The target is UPF0237 protein J6K44_01640 from Clostridia: MKAVVTVTGKDKVGIIAMASAECAKYGANIVDISQTVMKDYFAMIMLIELDGLTTDFASFSDKLQIAGTEAGVDIRVMHEDIFNTMHKI

The starting binder is an antibody Fv: VH: EVQLVESGGGLVQPGGSLRLSCAASGFTLLFFNMHWVRQAPGKGLEWVASINAYFGFTSYADSVKGRFTISADTSKNTAYLQMNSLRAEDTAVYYCARVVSFIDLERNYLYDALGYWGQGTLVTVSS VL: DIQMTQSPSSLSASVGDRVTITCRASQSIGRNLAWYQQKPGKAPKLLIYSASSLLSGVPSRFSGSRSGTDFTLTISSLQPEDFATYYCQQSYSTEWTFGQGTKVEIK

Modelled complex:
């Protein structure tokens, strides 16, 4: 089971360490990562495995979003079933 | 296994148009940065354009701004380069490439590089 | 645009030689520098990212280093398969740039 985590905000500092720590805390494994850095904007996409997740998906998603808010960034979590239907840009 | 296959190259007259395709397999193109890099015969590599399809971000080299458009169709897992108002100096092999972001936890930073490349498609702009 | 100036543009060397290629950035780019190898008729191949980190599967005779805006690719003992053109590339800005390349030829 996989999910996509997106992180967006104005400042990249400390975000990778924070995201890694939150994933480890709940047993989520980061499989791959990508980023886009624009002039005053940071966007990051993490592909994660949930096979070792120690909490349910909704609780994991809520806890990541809260951690993002506390760090001044927007974190969203999307289950693989949802993003598998997003084939258009 | 990550694979990138370019197509759509060919002979075109100056002022003409051509669309290149980069069919991706082994990964979901939506989530990764895709680049076009070209190489004129006997010359070095020149970066052309980039796209992140999820966020809709694009960037272009000054030499192609206003003439070239990078895009993606995520339902086909394919990136495109629309080339308009072609000039002789646009003659090159065009590569598509996928970025890999390398995590450096010690420096708390991500370092990007072009980790996967197609084999290229030749565009010749000549009368 | 961030300009990447490579030197030399070409060199001749023998198997077993130590080869050094340099790349200078026109401004600070931190460690946002990669090295690529390209053989005739082939796509480029990533060797080094983050100035000095070897990609998995790249032979340990390749190394990279950084001093400020000066970057160096070193091949400690040149092998027959290393005769190729080498490019540096910065990924610091949103518009990426390559050095002009260094061709390593058989002496």
């Amino acid at each position: 089971m996989k999910a996509v985590v997106t992180v967006t905000g104005k400042d990249k500092v400390g975000i990778i360490a924070m995201a890694s720590a939150e994933c480890a805390k709940y047993g989520a494994n980061i499989v791959d990562i990508s980023q886009t850095v624009m002039k005053d904007y940071f966007a990051m996409i993490m592909l994660i495995e949930l096979d070792g997740l120690t909490t349910d998906f909704a609780s994991f998603s809520d806890k990541l979003q809260i951690a993002g808010t506390e760090a001044g960034v927007d974190i969203r979590v999307m289950h693989e079933d949802i993003f598998n239907t997003m084939h258009k840009i | 296994e990550v694979q990138l296959v370019e197509s759509g190259g060919g002979l075109v007259q100056p002022g003409g148009s051509l669309r290149l395709s980069c069919a991706a397999s082994g990964f979901t193109l939506l989530f990764f940065n895709m680049h076009w890099v070209r190489q004129a015969p006997g010359k070095g590599l020149e970066w052309v354009a980039s796209i992140n399809a999820y966020f809709g971000f694009t960037s272009y080299a000054d030499s192609v701004k206003g003439r070239f458009t990078i895009s993606a169709d995520t339902s086909k897992n394919t990136a495109y380069l629309q080339m308009n108002s072609l000039r002789a100096e646009d003659t090159a092999v065009y590569y598509c490439a996928r970025v890999v972001s390398f995590i450096d936890l010690e420096r708390n930073y991500l370092y990007d590089a072009l980790g996967y490349w197609g084999q290229g498609t030749l565009v010749t702009v000549s009368s | 645009d961030i300009q990447m100036t490579q030197s030399p543009s070409s060199l001749s060397a023998s198997v077993g030689d130590r080869v050094t290629i340099t790349c200078r950035a026109s401004q600070s780019i931190g460690r946002n520098l990669a090295w690529y190898q390209q053989k005739p008729g082939k796509a480029p191949k990533l060797l080094i990212y983050s100035a000095s980190s070897l990609l998995s599967g790249v032979p340990s005779r390749f190394s990279g280093s950084r001093s400020g805006t000066d970057f160096t690719l070193t091949i400690s003992s040149l092998q027959p398969e290393d005769f190729a053109t080498y490019y540096c590339q910065q990924s610091y800005s949103t518009e990426w740039t390559f050095g002009q390349g260094t061709k390593v030829e058989i002496k």

The site is mostly strand surface, including Val4, Thr6, Asp32 to Met38, Ile45 and Leu47, flanked by helices and a loop around Gly14. Binder residues are marked HC (heavy chain) or LC (light chain), unmarked residues are the target's, and numbering is sequential along each chain. All structures and binding effects here are computed, not measured.

## Round 1: HC Phe57Leu

What happens to predicted binding with HC Phe57Leu is that it goes down. The CDR-H2 phenylalanine lies against Thr36, Met38 and Tyr41. Leucine no longer reaches Tyr41, and other losses include the HC Asn33 hydrogen bond to Thr36. The ring, which probably helps seat the loop, stays.

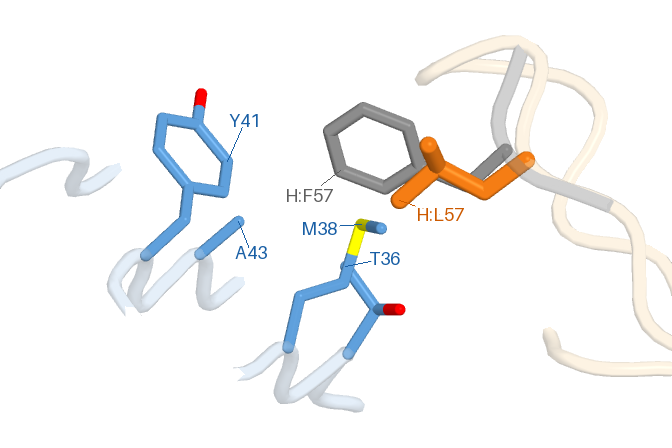
HC Phe57Leu beside Thr36, Met38 and Tyr41, with the old side chain gray, the new one orange and target residues blue. Throughout, dashed lines are the polar contacts of just the one model drawn; some don't hold up in repeat predictions, and the text doesn't count them.

## Round 2: HC Tyr109Ile

With HC Tyr109Ile included, the binder is predicted to track the starting design closely. This CDR-H3 position trades packing against Lys12 for a glancing contact with Ile16, suggesting that the Lys12 contact is worth little. Tyrosine is retained.

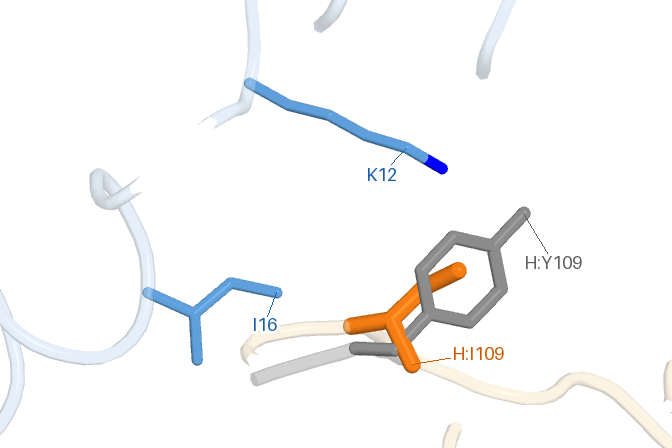
HC Tyr109Ile with Lys12 and Ile16.

## Round 3: HC Asn52Gln

One would expect the HC Asn52Gln variant to bind more tightly than the best design so far, and it is carried forward. The CDR-H2 asparagine hydrogen-bonds to Thr36, whereas the longer glutamine only grazes Thr36 and Ile45. These contacts don't explain the gain.

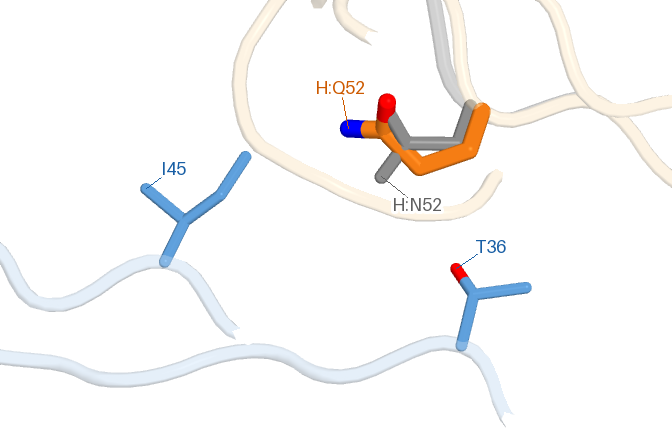
HC Asn52Gln with Thr36 and Ile45.

## Round 4: HC Leu110Gln

Should HC Leu110Gln be adopted, the target is predicted to be held far more weakly. The CDR-H3 leucine nestles against Ile33, Gln35 and Met44, and its backbone hydrogen-bonds to Gln35. With glutamine, the complex cannot be modelled reliably, perhaps because an amide is costly to bury in this largely greasy spot. Leucine stays.

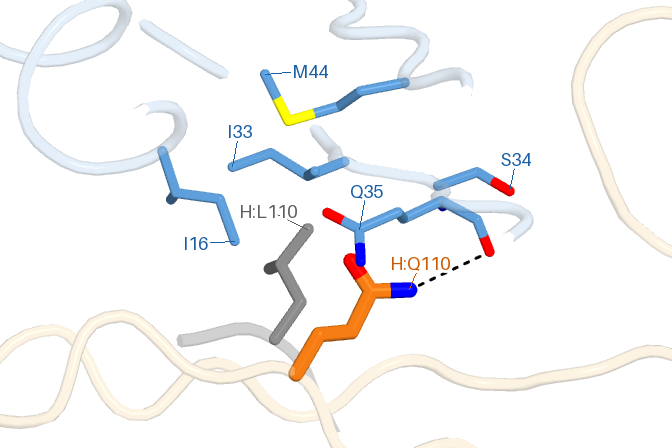
HC Leu110Gln among Ile16, Ile33, Gln35 and Met44.

## Round 5: HC Tyr54Phe

Following HC Tyr54Phe, the modelled binding is about as strong as before. Either CDR-H2 ring covers Thr6 and Ile45, and phenylalanine also reaches Met78. The hydroxyl looks dispensable, but removing it offers no clear advantage, so tyrosine remains.

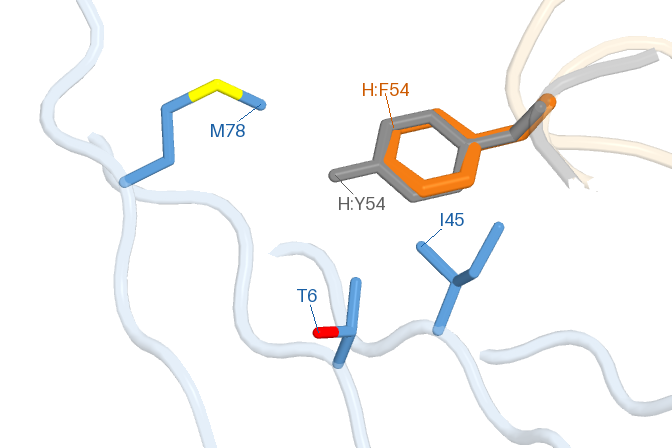
HC Tyr54Phe with Thr6, Ile45 and Met78.

## Round 6: HC Phe31Trp

Under HC Phe31Trp, computed affinity goes up. This CDR-H1 residue keeps its hydrophobic partners Val4, Ile45, Leu47 and Phe83, plus its backbone hydrogen bond to Ser34. The larger indole probably fills the patch better, although HC Phe32 loses contact with Ser34 and HC Asn33 loses its bond to the Gln35 backbone. The edit is kept.

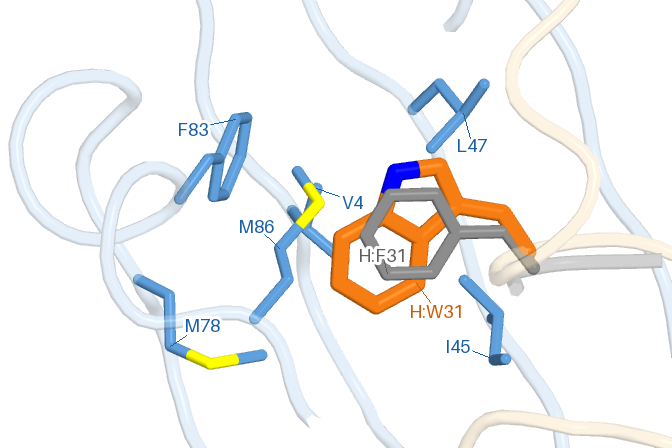
HC Phe31Trp among Val4, Ile45, Leu47 and Phe83.

## Round 7: HC Tyr54Gly + Gly56Leu

What HC Tyr54Gly + Gly56Leu does to predicted binding is lower it sharply. Packing against Thr6 and Ile45 disappears with the ring, and HC position 56 makes no lasting target contact before or after. Lost packing or a distorted CDR-H2 could be responsible, but the edits aren't tested separately. Both are dropped.

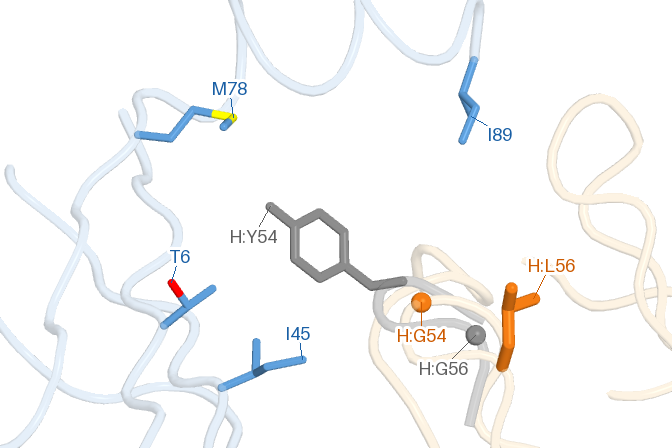
HC Tyr54Gly + Gly56Leu with Thr6, Ile45, Met78 and Ile89.

## Round 8: HC Leu110Gln

As long as HC Leu110Gln is included, now alongside HC Trp31, the binder is expected to fall far short of the best design so far. Leucine here contacts Ile16 as well as Ile33, Gln35 and Met44, while glutamine again leaves the binding geometry uncertain. The CDR-H1 gain apparently cannot compensate, and the edit is discarded.

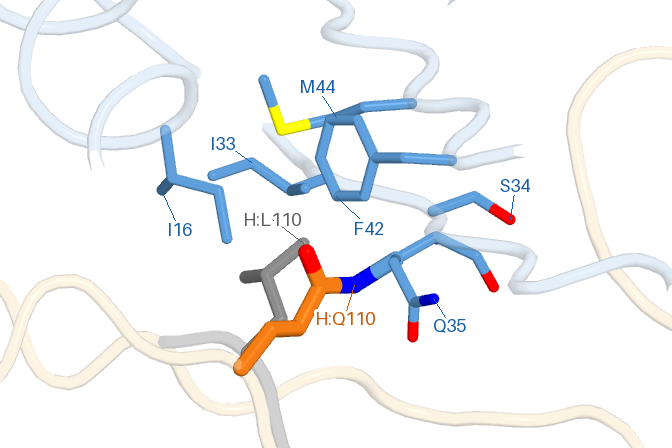
HC Leu110Gln with Ile16, Ile33, Gln35, Phe42 and Met44.

## Round 9: HC Leu30Glu + Asn108Asp

One would expect HC Leu30Glu + Asn108Asp to tighten binding. In CDR-H1, leucine only brushes His87, whereas glutamate rests against it and forms a hydrogen bond. In CDR-H3, aspartate stays against Gly14 but leaves Ala17, bonding to the Gly14 backbone in place of Ala17's. Carboxylates are good hydrogen-bond acceptors, so either edit could be helping. Both are carried forward.

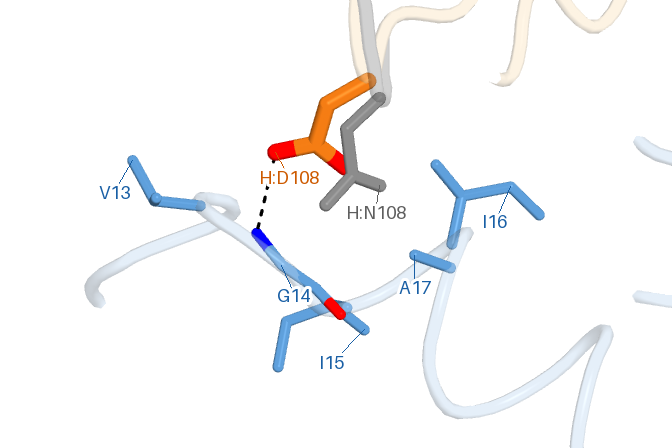
HC Asn108Asp beside the stretch from Val13 to Ala17.

## Round 10: HC Glu30His + Ser101Met

Should HC Glu30His + Ser101Met be adopted, the predicted hold on the target is far weaker. Histidine gives up His87 for Phe83, while the CDR-H3 methionine spreads beyond Ile33 to Ser34 and Gln35. HC Tyr54 and HC Phe55 also lose some packing. The missing His87 bond or crowding along the strand may be to blame, and neither edit is kept.

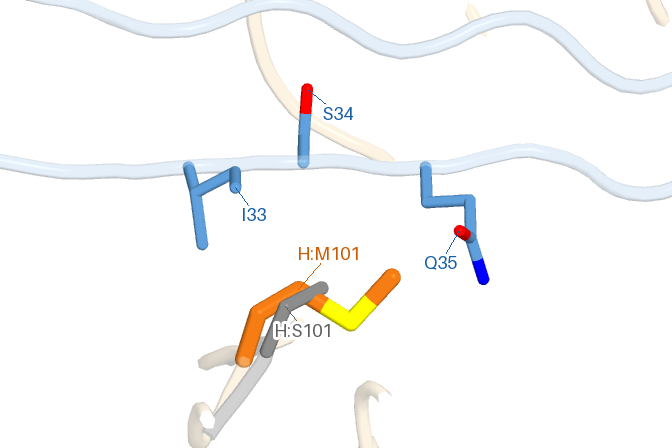
HC Ser101Met along Ile33, Ser34 and Gln35.

## Round 11: HC Leu105Val + Asp108Pro

Following HC Leu105Val + Asp108Pro, the binder is predicted to bind more weakly. Valine loses leucine's light contacts with the helix at Ile16, Ala17 and Ser20. Proline sits against Ala17, and its side chain cannot replace aspartate's bond to Gly14. New hydrogen bonds from HC Ser101 and HC Tyr109 apparently don't compensate, so the pair is dropped.

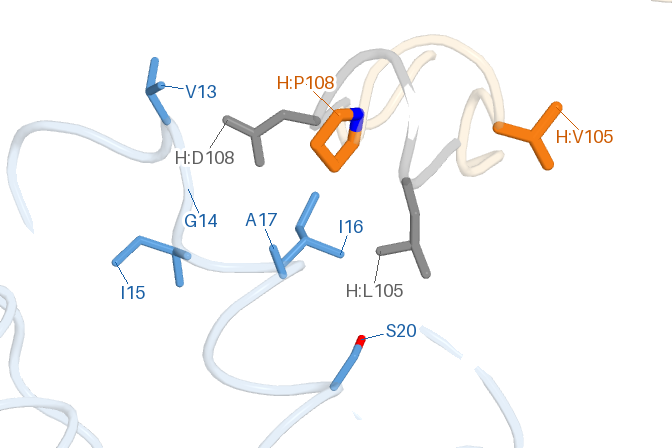
HC Leu105Val + Asp108Pro with Gly14, Ile16, Ala17 and Ser20.

## Round 12: HC Arg98Lys

Under HC Arg98Lys, computed affinity holds roughly steady. The CDR-H3 arginine forms a salt bridge with Asp32, which lysine scarcely reaches. Either the bridge adds little or a nearby positive charge suffices. Arginine remains.

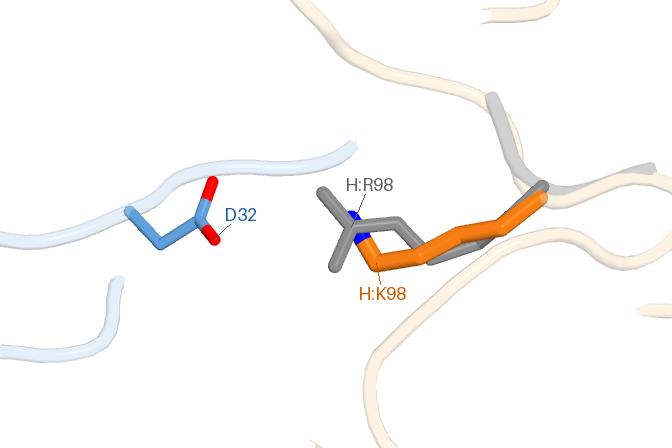
HC Arg98Lys with Asp32.

## Round 13: HC Asp112Asn

What happens with HC Asp112Asn is that predicted binding drops steeply. The CDR-H3 aspartate lies against Gln35 and hydrogen-bonds to it. Asparagine bonds to the Gln35 backbone instead, and HC Leu110 loses its own backbone bond there. Hydrogen bonds appear elsewhere, so the particular arrangement around Gln35, or the charge, seems to be what matters. Aspartate stays.

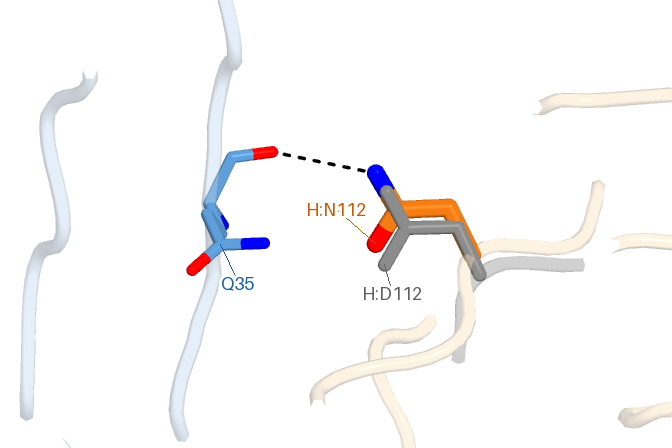
HC Asp112Asn with Gln35.

## Round 14: HC Leu110Tyr

With HC Leu110Tyr included, the binder is expected to trail the best design so far by a wide margin. Tyrosine contacts Ile16 and hydrogen-bonds to Gln35 but loses Ile33 and Met44, and HC Asp112 lets go of Gln35. Taken with the glutamine results, this suggests a preference for a compact, nonpolar side chain. Leucine is retained.

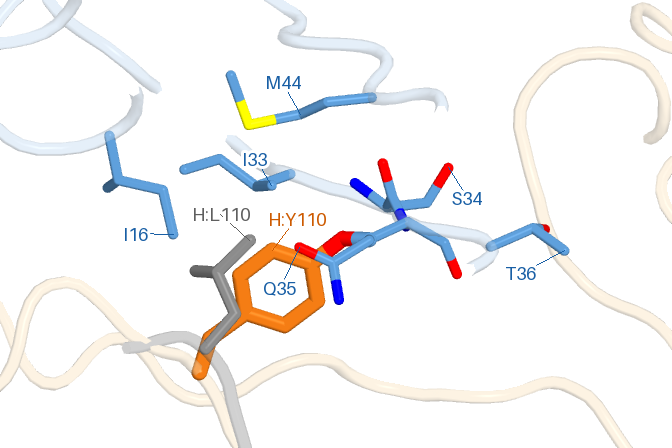
HC Leu110Tyr among Ile16, Ile33, Gln35 and Met44.

## Round 15: HC Tyr54Phe

One would expect HC Tyr54Phe, on this updated background, to bind about as tightly as the best design so far. Both rings now contact Thr6, Ile45 and Met78, again implying little role for the hydroxyl. The edit is not taken up.

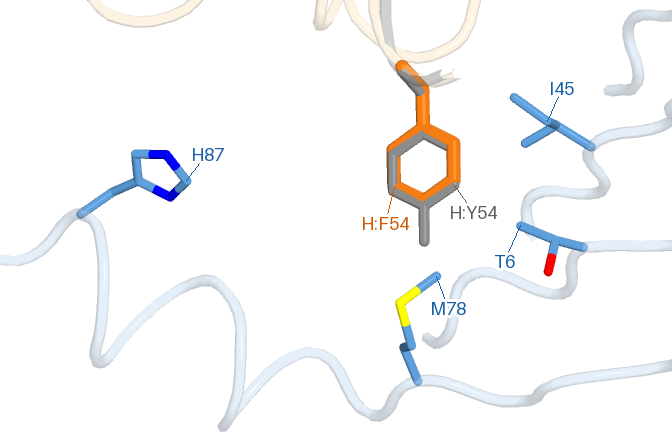
HC Tyr54Phe with Thr6, Ile45, Met78 and His87.

## Round 16: HC Phe55Ile

Should HC Phe55Ile be adopted, the modelled grip is about equally tight. The CDR-H2 phenylalanine spans Thr6, Thr8, Ala43 and Ile45. Isoleucine keeps only Ala43, and HC Phe57 loses Tyr41 and Ala43. The contacts don't explain why this is tolerated. Phenylalanine stays.

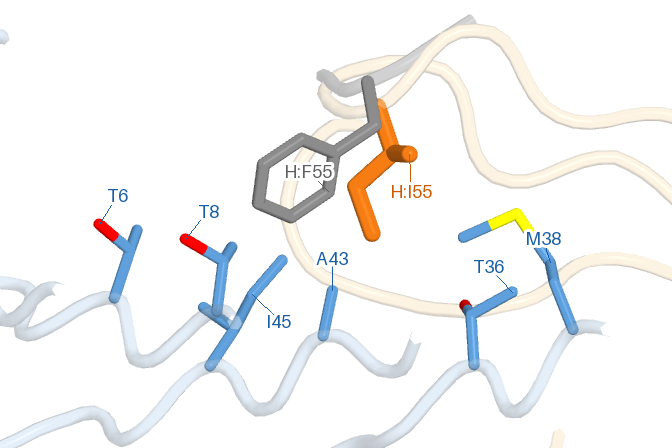
HC Phe55Ile with Thr6, Thr8, Ala43 and Ile45.

## Round 17: HC Tyr54Val

Following HC Tyr54Val, predicted binding is weaker. Valine holds on to Ile45 but misses Thr6 and Met78. Since phenylalanine is tolerated, the position probably needs a ring's reach as well as hydrophobicity. Tyrosine is kept.

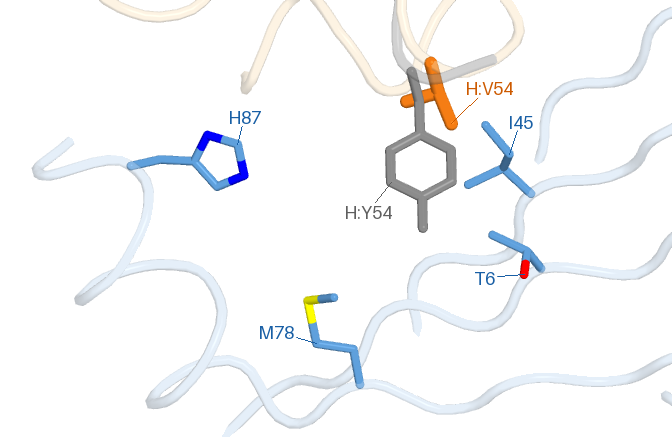
HC Tyr54Val with Thr6, Ile45, Met78 and His87.

## What this target wants

The best design overall carries HC Leu30Glu + Phe31Trp + Asn52Gln + Asn108Asp and is predicted to bind far better than the start: VH: EVQLVESGGGLVQPGGSLRLSCAASGFTLEWFNMHWVRQAPGKGLEWVASIQAYFGFTSYADSVKGRFTISADTSKNTAYLQMNSLRAEDTAVYYCARVVSFIDLERDYLYDALGYWGQGTLVTVSS VL: DIQMTQSPSSLSASVGDRVTITCRASQSIGRNLAWYQQKPGKAPKLLIYSASSLLSGVPSRFSGSRSGTDFTLTISSLQPEDFATYYCQQSYSTEWTFGQGTKVEIK

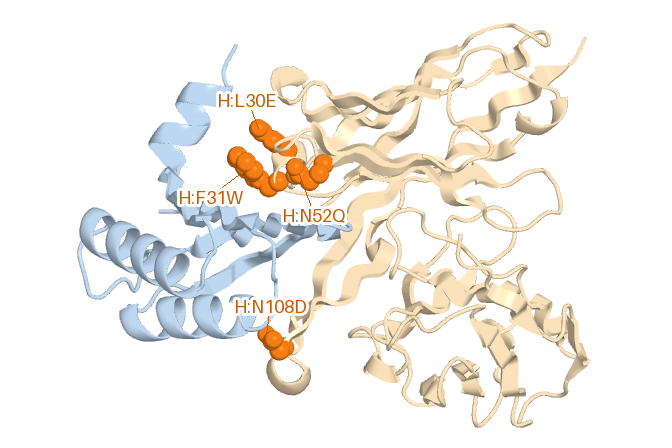
The final complex, with the target pale blue, the binder pale orange and side chains that differ from the start as orange spheres.

The predictions favor an interface carried by the heavy chain, with LC Thr94 adding a contact at Met38. Aromatics suit the strand surface: tryptophan at HC 31, tyrosine or phenylalanine at HC 54, and phenylalanine at HC 57. Around Gln35, they strongly favor leucine at HC 110 and aspartate at HC 112. They also prefer glutamine at HC 52, for unclear reasons, and acidic residues at HC 30 and HC 108, a gain seen only as a pair.

There is more freedom at HC 55 and HC 109, which accept isoleucine, and at HC 98, which accepts lysine. For predicted affinity, avoid polar or bulky replacements for HC Leu110, an amide at HC 112, and smaller aliphatic residues at HC 54 or HC 57.